Target, excinuclease ABC subunit C from bacteria (possibly a single domain): MFIVYILFSETIDMYYVGHTANIKDRLVRHNQGRSKSTKRGIPWRLMYSESFKTKPEAYQREMQIKKKKSRKYIENLINSSE

Starting antibody Fv, numbered sequentially along each chain: VH: EVKLHQSGAELVNPGASVKISCKAPGYTFTSSYIEWVKQRPGHGLEWIGEIDAGDGETNYNEKFKDKATFTADTSSNTAYMQLSSLTSDDSAVYYCAKRYYFYWGQGTTVTVSS VL: DIELTQSPSSMYASLGERVTITCKASQDVKNNMNWFQQKPGKSPKTLIYHTEFLFDGVPSRFSGSGSGQDYSLIISSLEFEDMGIYYCLQRRKGSSTFGGGTKLELK

Backbone model:
Amino acid sequence: MFIVYILFSETIDMYYVGHTANIKDRLVRHNQGRSKSTKRGIPWRLMYSESFKTKPEAYQREMQIKKKKSRKYIENLINSSE
Amino acid sequence: EVKLHQSGAELVNPGASVKISCKAPGYTFTSSYIEWVKQRPGHGLEWIGEIDAGDGETNYNEKFKDKATFTADTSSNTAYMQLSSLTSDDSAVYYCAKRYYFYWGQGTTVTVSS
Amino acid sequence: DIELTQSPSSMYASLGERVTITCKASQDVKNNMNWFQQKPGKSPKTLIYHTEFLFDGVPSRFSGSGSGQDYSLIISSLEFEDMGIYYCLQRRKGSSTFGGGTKLELK
Repeated sequence: MFIVYILFSETIDMYYVGHTANIKDRLVRHNQGRSKSTKRGIPWRLMYSESFKTKPEAYQREMQIKKKKSRKYIENLINSSE
Repeated sequence: EVKLHQSGAELVNPGASVKISCKAPGYTFTSSYIEWVKQRPGHGLEWIGEIDAGDGETNYNEKFKDKATFTADTSSNTAYMQLSSLTSDDSAVYYCAKRYYFYWGQGTTVTVSS
Repeated sequence: DIELTQSPSSMYASLGERVTITCKASQDVKNNMNWFQQKPGKSPKTLIYHTEFLFDGVPSRFSGSGSGQDYSLIISSLEFEDMGIYYCLQRRKGSSTFGGGTKLELK
């Protein structure tokens, strides 16, 4: 099971998109400053998750979300837009 | 630390209008939504609507679309809610909050004299 | 529109008791379920966000679970300070829906 996730930082007012096999462990690691890309935005909060059976499917979804380059698109995913 | 500060209590006559302010830290204001919530005594929390402080777009609960009007002033990092044609049903505590509700204002009590 | 049905509307419980409050959505909210505590005269305070994640400073006796349309807030061992009103919340397209609330009182 692989999870595509979106984090939000009130500190820097930014979203972060990634994928992981273990969302709880990943969130702790981000908030302990173990990732350069997210260190300046601590604390991060999980706002969205989407599950996939395989890592390639999760990676493709992550890249699909990132390629939109749209804050509003991310906000719509978080709000479960139809 | 994110803090939202609301304007003080209002005692108003029926039929009047009132304008409530909600001041937020400037570094997050223009990229945030501000949510507005009503709470009457003995009633729960009721979402009134929201404003995107960055572009001014609003989304109102249908129940409140003829009652509430939202504005935002980016130069003062302040969102406003105006309530019009006040009746006793409008007596309540009104809250502002950031979009994900991690941070709330302290509440503004509006009392419409009977 | 998504409706939230929160149960019970009120309850009495003893210190140390396990308390469960439920929230049922009219449609799948995809784990976008949040829980708040409100004490008399205070603003609501976030307890749980995204179904199961504790907000900063929230005691570990609080937990959340659920999926789809069915969600729960659990207090594993009730403390005196846990008295208050509890609300669930979901969001769609900037539209927020609160549950009707659960008043929790000491037996």

The site combined the target's strand residues Phe8, Tyr15 and Arg45 to Ser49 with nearby loops and helices, including Lys24, Leu27 and the stretch from Arg71 to Asn79. CDR-H3 and CDR-L2 lay against the strands, while heavy-chain Asp52 and Asp55 paired with target Lys72. All structures and outcomes here were computed, and none was measured.

The first variant was heavy-chain Phe102Asn, replacing a CDR-H3 ring that rested on target Arg45 and Met47. It was expected to be a far weaker binder than its parent, the best design so far. No reliable pose emerged, perhaps because a small amide could not cover those long side chains.

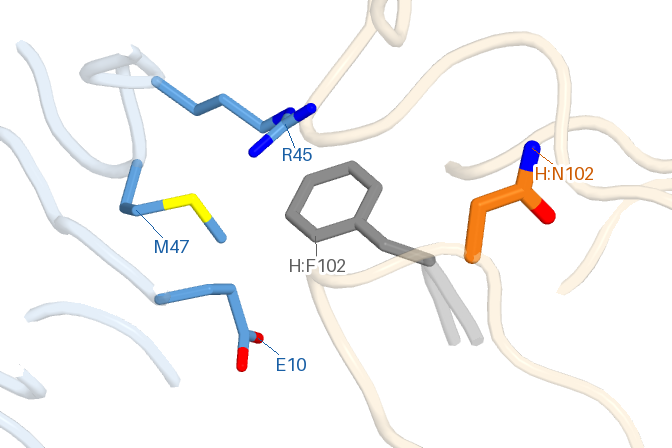
Heavy-chain Phe102Asn laid onto the parent's pose near target Glu10, Arg45 and Met47, with the old side chain gray, the new one orange and the target blue. Throughout, dashed lines are the polar contacts of just the one model drawn; a bond that most other predictions lack is treated as absent in the text.

Heavy-chain Ser32Arg changed a CDR-H1 residue with no consistent target contact. This variant was expected to be a stronger binder and became the parent. The contacts did not explain why: the arginine sat near the like-charged target Arg71, and links from other heavy-chain residues to target Glu10, Asp13 and Arg71 disappeared.

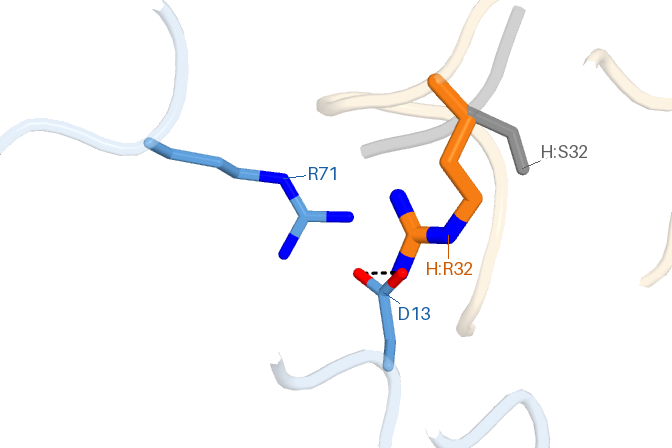
Heavy-chain Ser32Arg with target Asp13 and Arg71.

Heavy-chain Tyr27Lys + Glu57Lys altered CDR-H1 and CDR-H2 residues that also lacked steady contacts. A stronger binder was predicted, and both edits were carried forward. Lys27 still made no steady contact, Lys57 approached the positive target Lys72, and light-chain Arg92 traded a hydrogen bond to target Glu82 for packing on Ser81. None of this clearly explained the gain, and neither edit was tested alone.

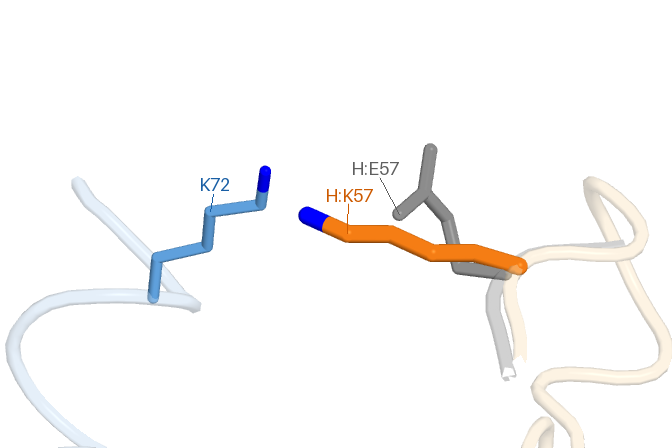
Heavy-chain Glu57Lys near target Lys72, with the old binder laid onto the new pose.

Heavy-chain Arg99Asn replaced the CDR-H3 residue that formed a salt bridge with target Glu75. The result was expected to be a weaker binder. Asn99 only grazed target Glu10, and a new hydrogen bond from heavy-chain Tyr103 to Glu10 apparently could not offset the loss of arginine's reach and charge.

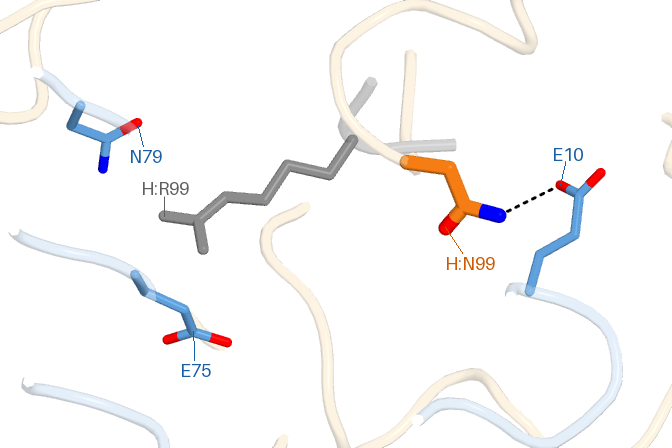
Heavy-chain Arg99Asn with target Glu10, Glu75 and Asn79.

Next door, heavy-chain Tyr100Arg removed a ring that lay against target Phe8, Met47 and Ile78 and hydrogen-bonded to Tyr15. The prediction was a much weaker binder. Arginine touched Met47 and Ile78 and bonded to their backbones, but Phe8 and Tyr15 were left behind, the pose shifted and the Glu75 salt bridge broke. This largely nonpolar patch probably suited a ring better than a flexible cation.

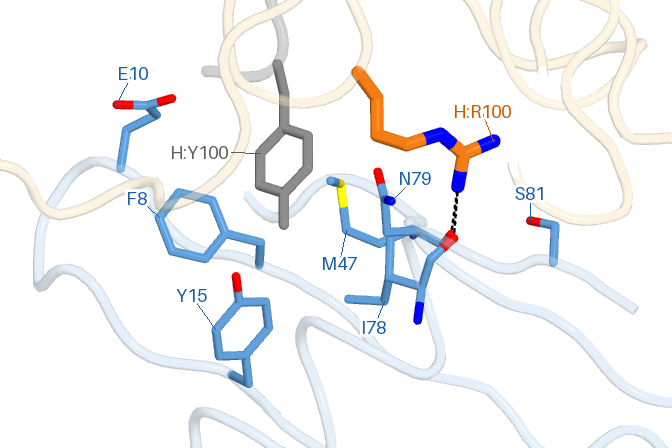
Heavy-chain Tyr100Arg with target Phe8, Tyr15, Met47 and Ile78.

Heavy-chain Phe102Glu put an acid in place of the ring on target Arg45 and Met47. It was expected to be a far weaker binder, with no dependable pose. Any attraction to Arg45 seemed a poor trade for nonpolar packing.

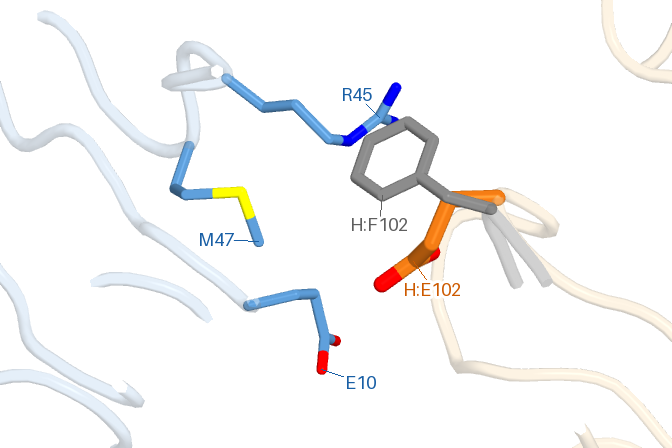
Heavy-chain Phe102Glu with target Glu10, Arg45 and Met47.

In CDR-L3, light-chain Gly94Arg added a side chain where the backbone hydrogen-bonded to that of target Asn79. Expected binding was about unchanged, so the parent stayed. Arg94 merely brushed Asn79 and light-chain Arg92 left target Ser81, suggesting that the long side chain was tolerated but found no useful partner.

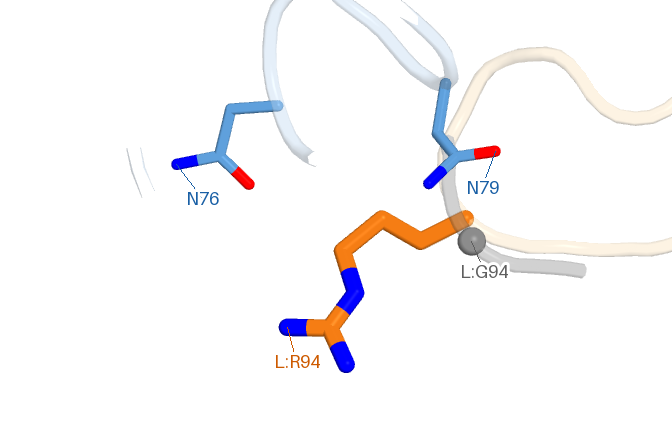
Light-chain Gly94Arg with target Asn76 and Asn79.

Heavy-chain Tyr103Lys + light-chain Asp56Phe replaced a ring against target Glu10 and an acid paired with target Arg45. Together they were expected to make a much weaker binder. Lys103 stayed on Glu10, while Phe56 lay on target Pro43. Salt bridges to Arg45 and Glu75 vanished, as did light-chain His50's contacts with target Leu46 and Ser49. Those losses plausibly mattered, but could not be assigned to one edit.

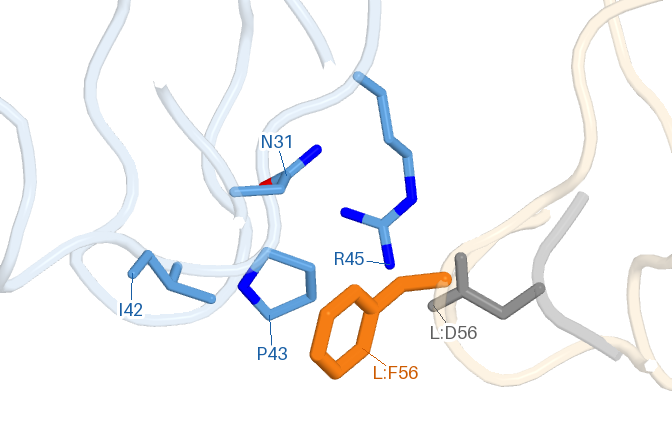
Light-chain Asp56Phe with target Pro43 and Arg45.

Heavy-chain Tyr33Leu changed a CDR-H1 residue that, in this parent, only skimmed target Glu75. A weaker binder was expected. Leucine made no steady contact and light-chain Arg92 left target Ser81, although heavy-chain Lys98 regained a salt bridge to Glu10. These small changes offered no clear explanation.

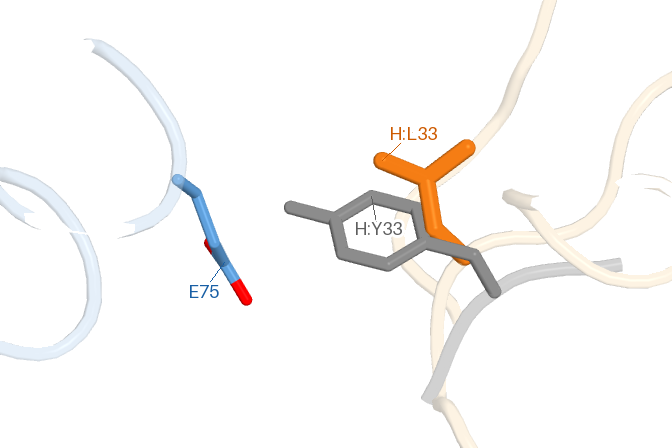
Heavy-chain Tyr33Leu with target Glu75.

Light-chain Gly94Asn returned to the glycine whose backbone bonded to target Asn79. It was expected to be a stronger binder and became the new parent. Asparagine kept that bond and added packing on target Ser80, though light-chain Arg92 lost Ser81. A compact polar side chain probably fitted this spot more closely than arginine had.

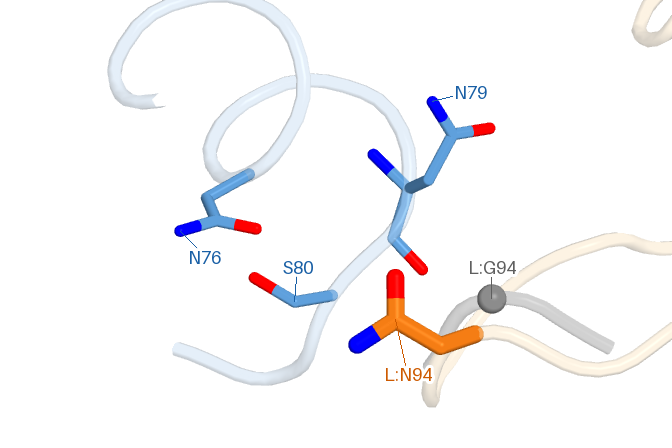
Light-chain Gly94Asn with target Asn76, Asn79 and Ser80.

Heavy-chain Phe102Asp placed a shorter acid at the ring's position on target Arg45 and Met47. The prediction was a far weaker binder without a trustworthy pose. As with asparagine and glutamate, the missing nonpolar surface was the likely cause.

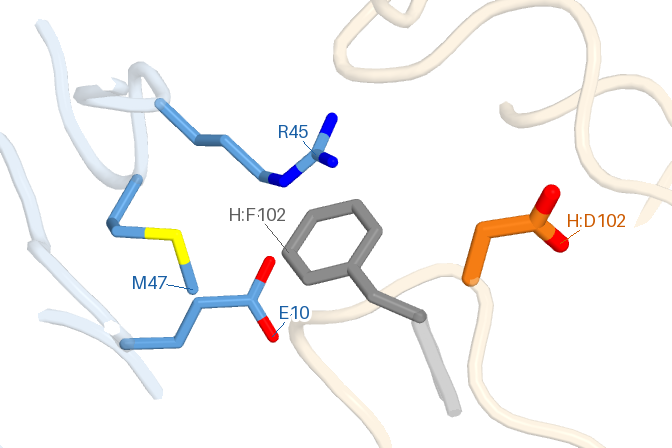
Heavy-chain Phe102Asp with target Glu10, Arg45 and Met47.

Heavy-chain Phe102Asp + light-chain Phe53Leu removed that same ring and one in CDR-L2 that touched target Lys24, Leu27 and Leu46. This pair was expected to be a much weaker binder. In a shifted pose, Asp102 had no steady partner, Leu53 kept only Leu27 and Leu46, and heavy-chain Asp52 and Tyr100 lost their bonds to target Lys72 and Tyr15. Phe102Asp had been enough for a large predicted loss on its own.

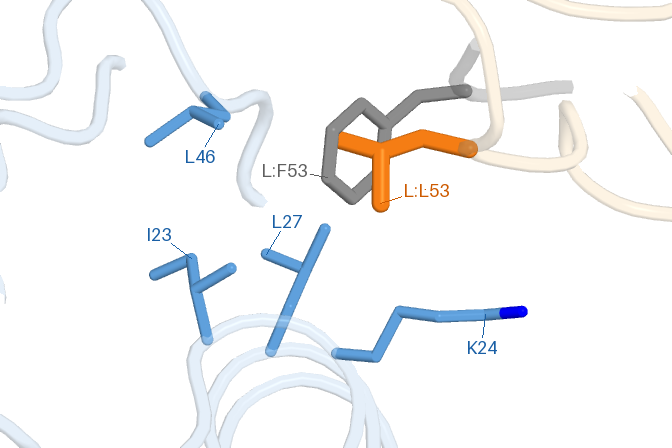
Light-chain Phe53Leu with target Ile23, Lys24, Leu27 and Leu46.

Heavy-chain Arg99Asn was tried on the current parent, where the arginine rested against target Asn79. Here it was expected to be a far weaker binder. Asn99 and heavy-chain Tyr103 both hydrogen-bonded to target Glu10, but heavy-chain Tyr100 came off Phe8. Shortening residue 99 may therefore have unsettled its neighbor too.

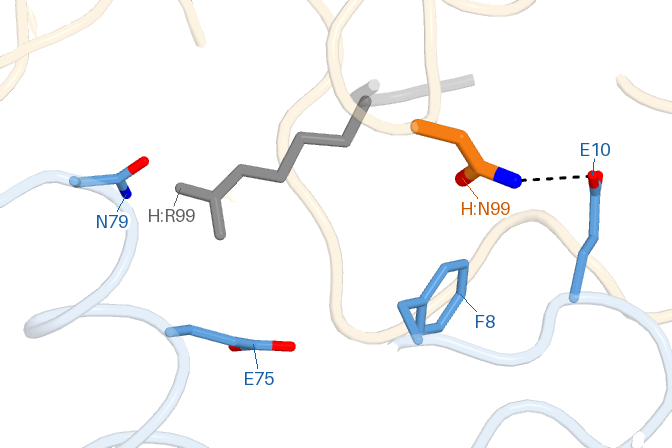
Heavy-chain Arg99Asn with target Phe8, Glu10, Glu75 and Asn79.

Light-chain Phe53Leu alone tested the ring spanning target Lys24, Leu27 and Leu46. A weaker binder was predicted. Leucine held only Leu46, and light-chain Asn94 lost its backbone bond to target Asn79. Although still hydrophobic, leucine seemed too small to span the patch.

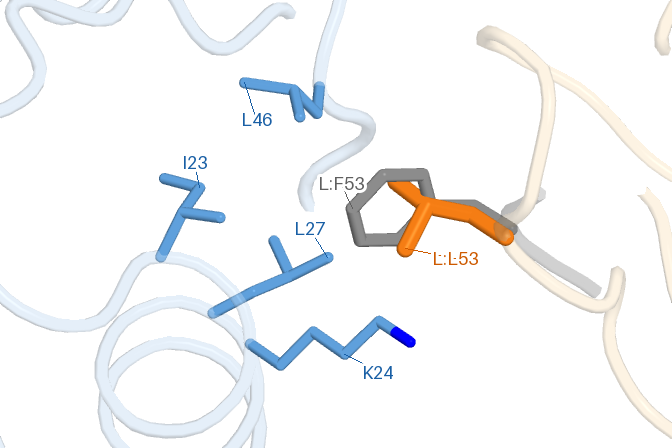
Light-chain Phe53Leu with target Ile23, Lys24, Leu27 and Leu46.

Heavy-chain Arg99Asn + light-chain Val29Ile changed the arginine on target Asn79 and a CDR-L1 residue with no regular contact. The variant was expected to be a much weaker binder. Ile29 found no partner, Asn99 again bonded to target Glu10, and both the Phe8 packing and light-chain Asn94's backbone bond were lost. The resemblance to Arg99Asn alone suggested that edit was mainly responsible.

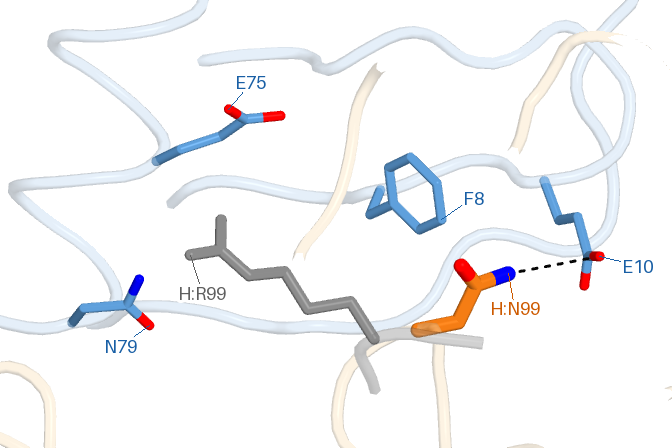
Heavy-chain Arg99Asn with target Phe8, Glu10, Glu75 and Asn79.

Heavy-chain Asp55Ser + Tyr100Leu replaced an acid paired with target Lys72 and the ring on Phe8, Met47 and Ile78, which now hydrogen-bonded to both Tyr15 and Asn79. The expectation was a far weaker binder. Ser55 had no steady contact, heavy-chain Asp52 also let go of Lys72, and Leu100 touched only Met47. Either loss could have contributed.

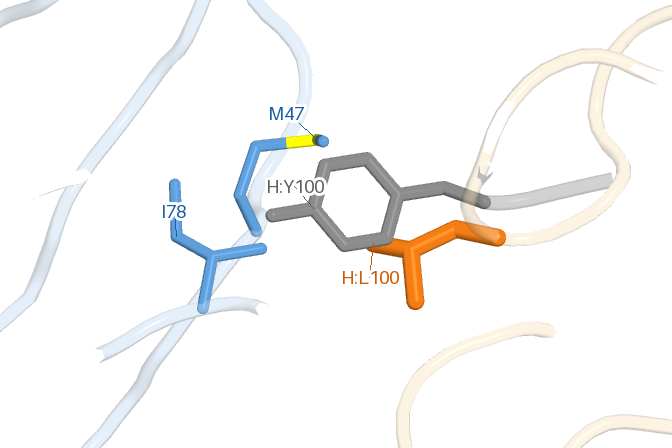
Heavy-chain Tyr100Leu with target Met47 and Ile78, the old binder laid onto the new pose.

Heavy-chain Tyr100Asp + light-chain Tyr49Phe changed that same ring and a framework tyrosine lying along target Arg45, Leu46 and Met47. It was expected to be a much weaker binder and gave no reliable pose. Putting a charge against the nonpolar patch seemed more disruptive than dropping a hydroxyl, but the edits were not separated.

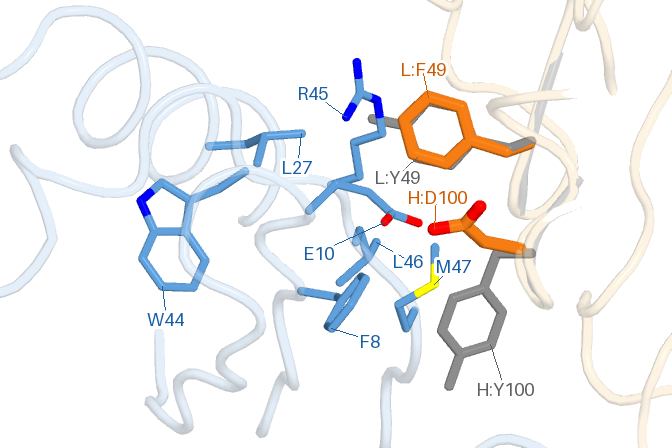
Heavy-chain Tyr100Asp + light-chain Tyr49Phe laid onto the parent's pose, with target Phe8, Arg45, Leu46 and Met47.

Heavy-chain Arg99Lys kept the positive charge of the residue against target Asn79. It was expected to be a weaker binder. Lysine only grazed Asn79, and light-chain Asn94 exchanged its backbone-to-backbone bond for a different hydrogen bond to that residue. Charge alone appeared insufficient, so arginine's length and flat guanidinium group probably mattered.

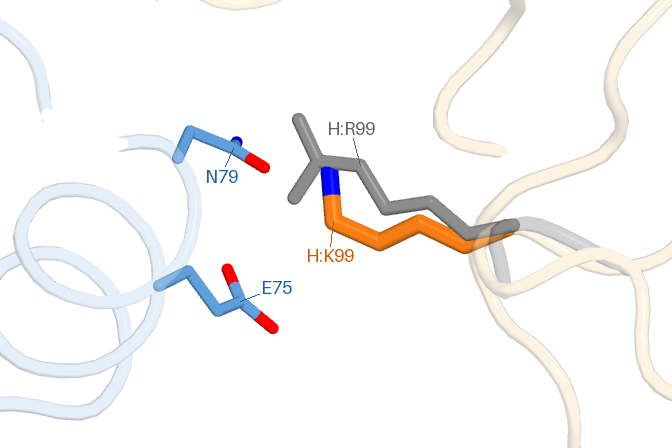
Heavy-chain Arg99Lys with target Glu75 and Asn79.

The best design carried heavy-chain Tyr27Lys + Ser32Arg + Glu57Lys and light-chain Gly94Asn. It was expected to be a far stronger binder than the start, with moderate confidence in the modelled interface.

Final sequence: VH: EVKLHQSGAELVNPGASVKISCKAPGKTFTSRYIEWVKQRPGHGLEWIGEIDAGDGKTNYNEKFKDKATFTADTSSNTAYMQLSSLTSDDSAVYYCAKRYYFYWGQGTTVTVSS VL: DIELTQSPSSMYASLGERVTITCKASQDVKNNMNWFQQKPGKSPKTLIYHTEFLFDGVPSRFSGSGSGQDYSLIISSLEFEDMGIYYCLQRRKNSSTFGGGTKLELK

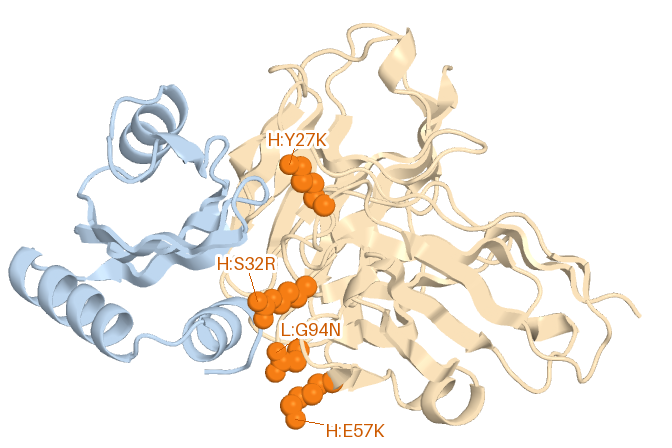
The final complex, with the target pale blue, the binder pale orange and the side chains that differ from the start shown as orange spheres.

Against this target, the predictions favored aromatic side chains on the patches around the strands: heavy-chain Tyr100 on Phe8, Met47 and Ile78 with its hydrogen bond to Tyr15, heavy-chain Phe102 on Arg45 and Met47, and light-chain Phe53 across Lys24, Leu27 and Leu46. Near target Asn79 and Ser80, they favored arginine at heavy-chain 99 and a compact asparagine at light-chain 94.

Acids at heavy-chain 52 and 55 and light-chain 52 and 56 matched target Lys72, Lys24 and Arg45, though none was tested alone. The added basic residues in CDR-H1 and CDR-H2 accompanied predicted gains without an evident contact to explain them. The changes to avoid, by these predictions, were small polar or charged replacements for the CDR-H3 rings at 100 and 102, leucine at light-chain 53 or heavy-chain 33, and shorter side chains at heavy-chain 99.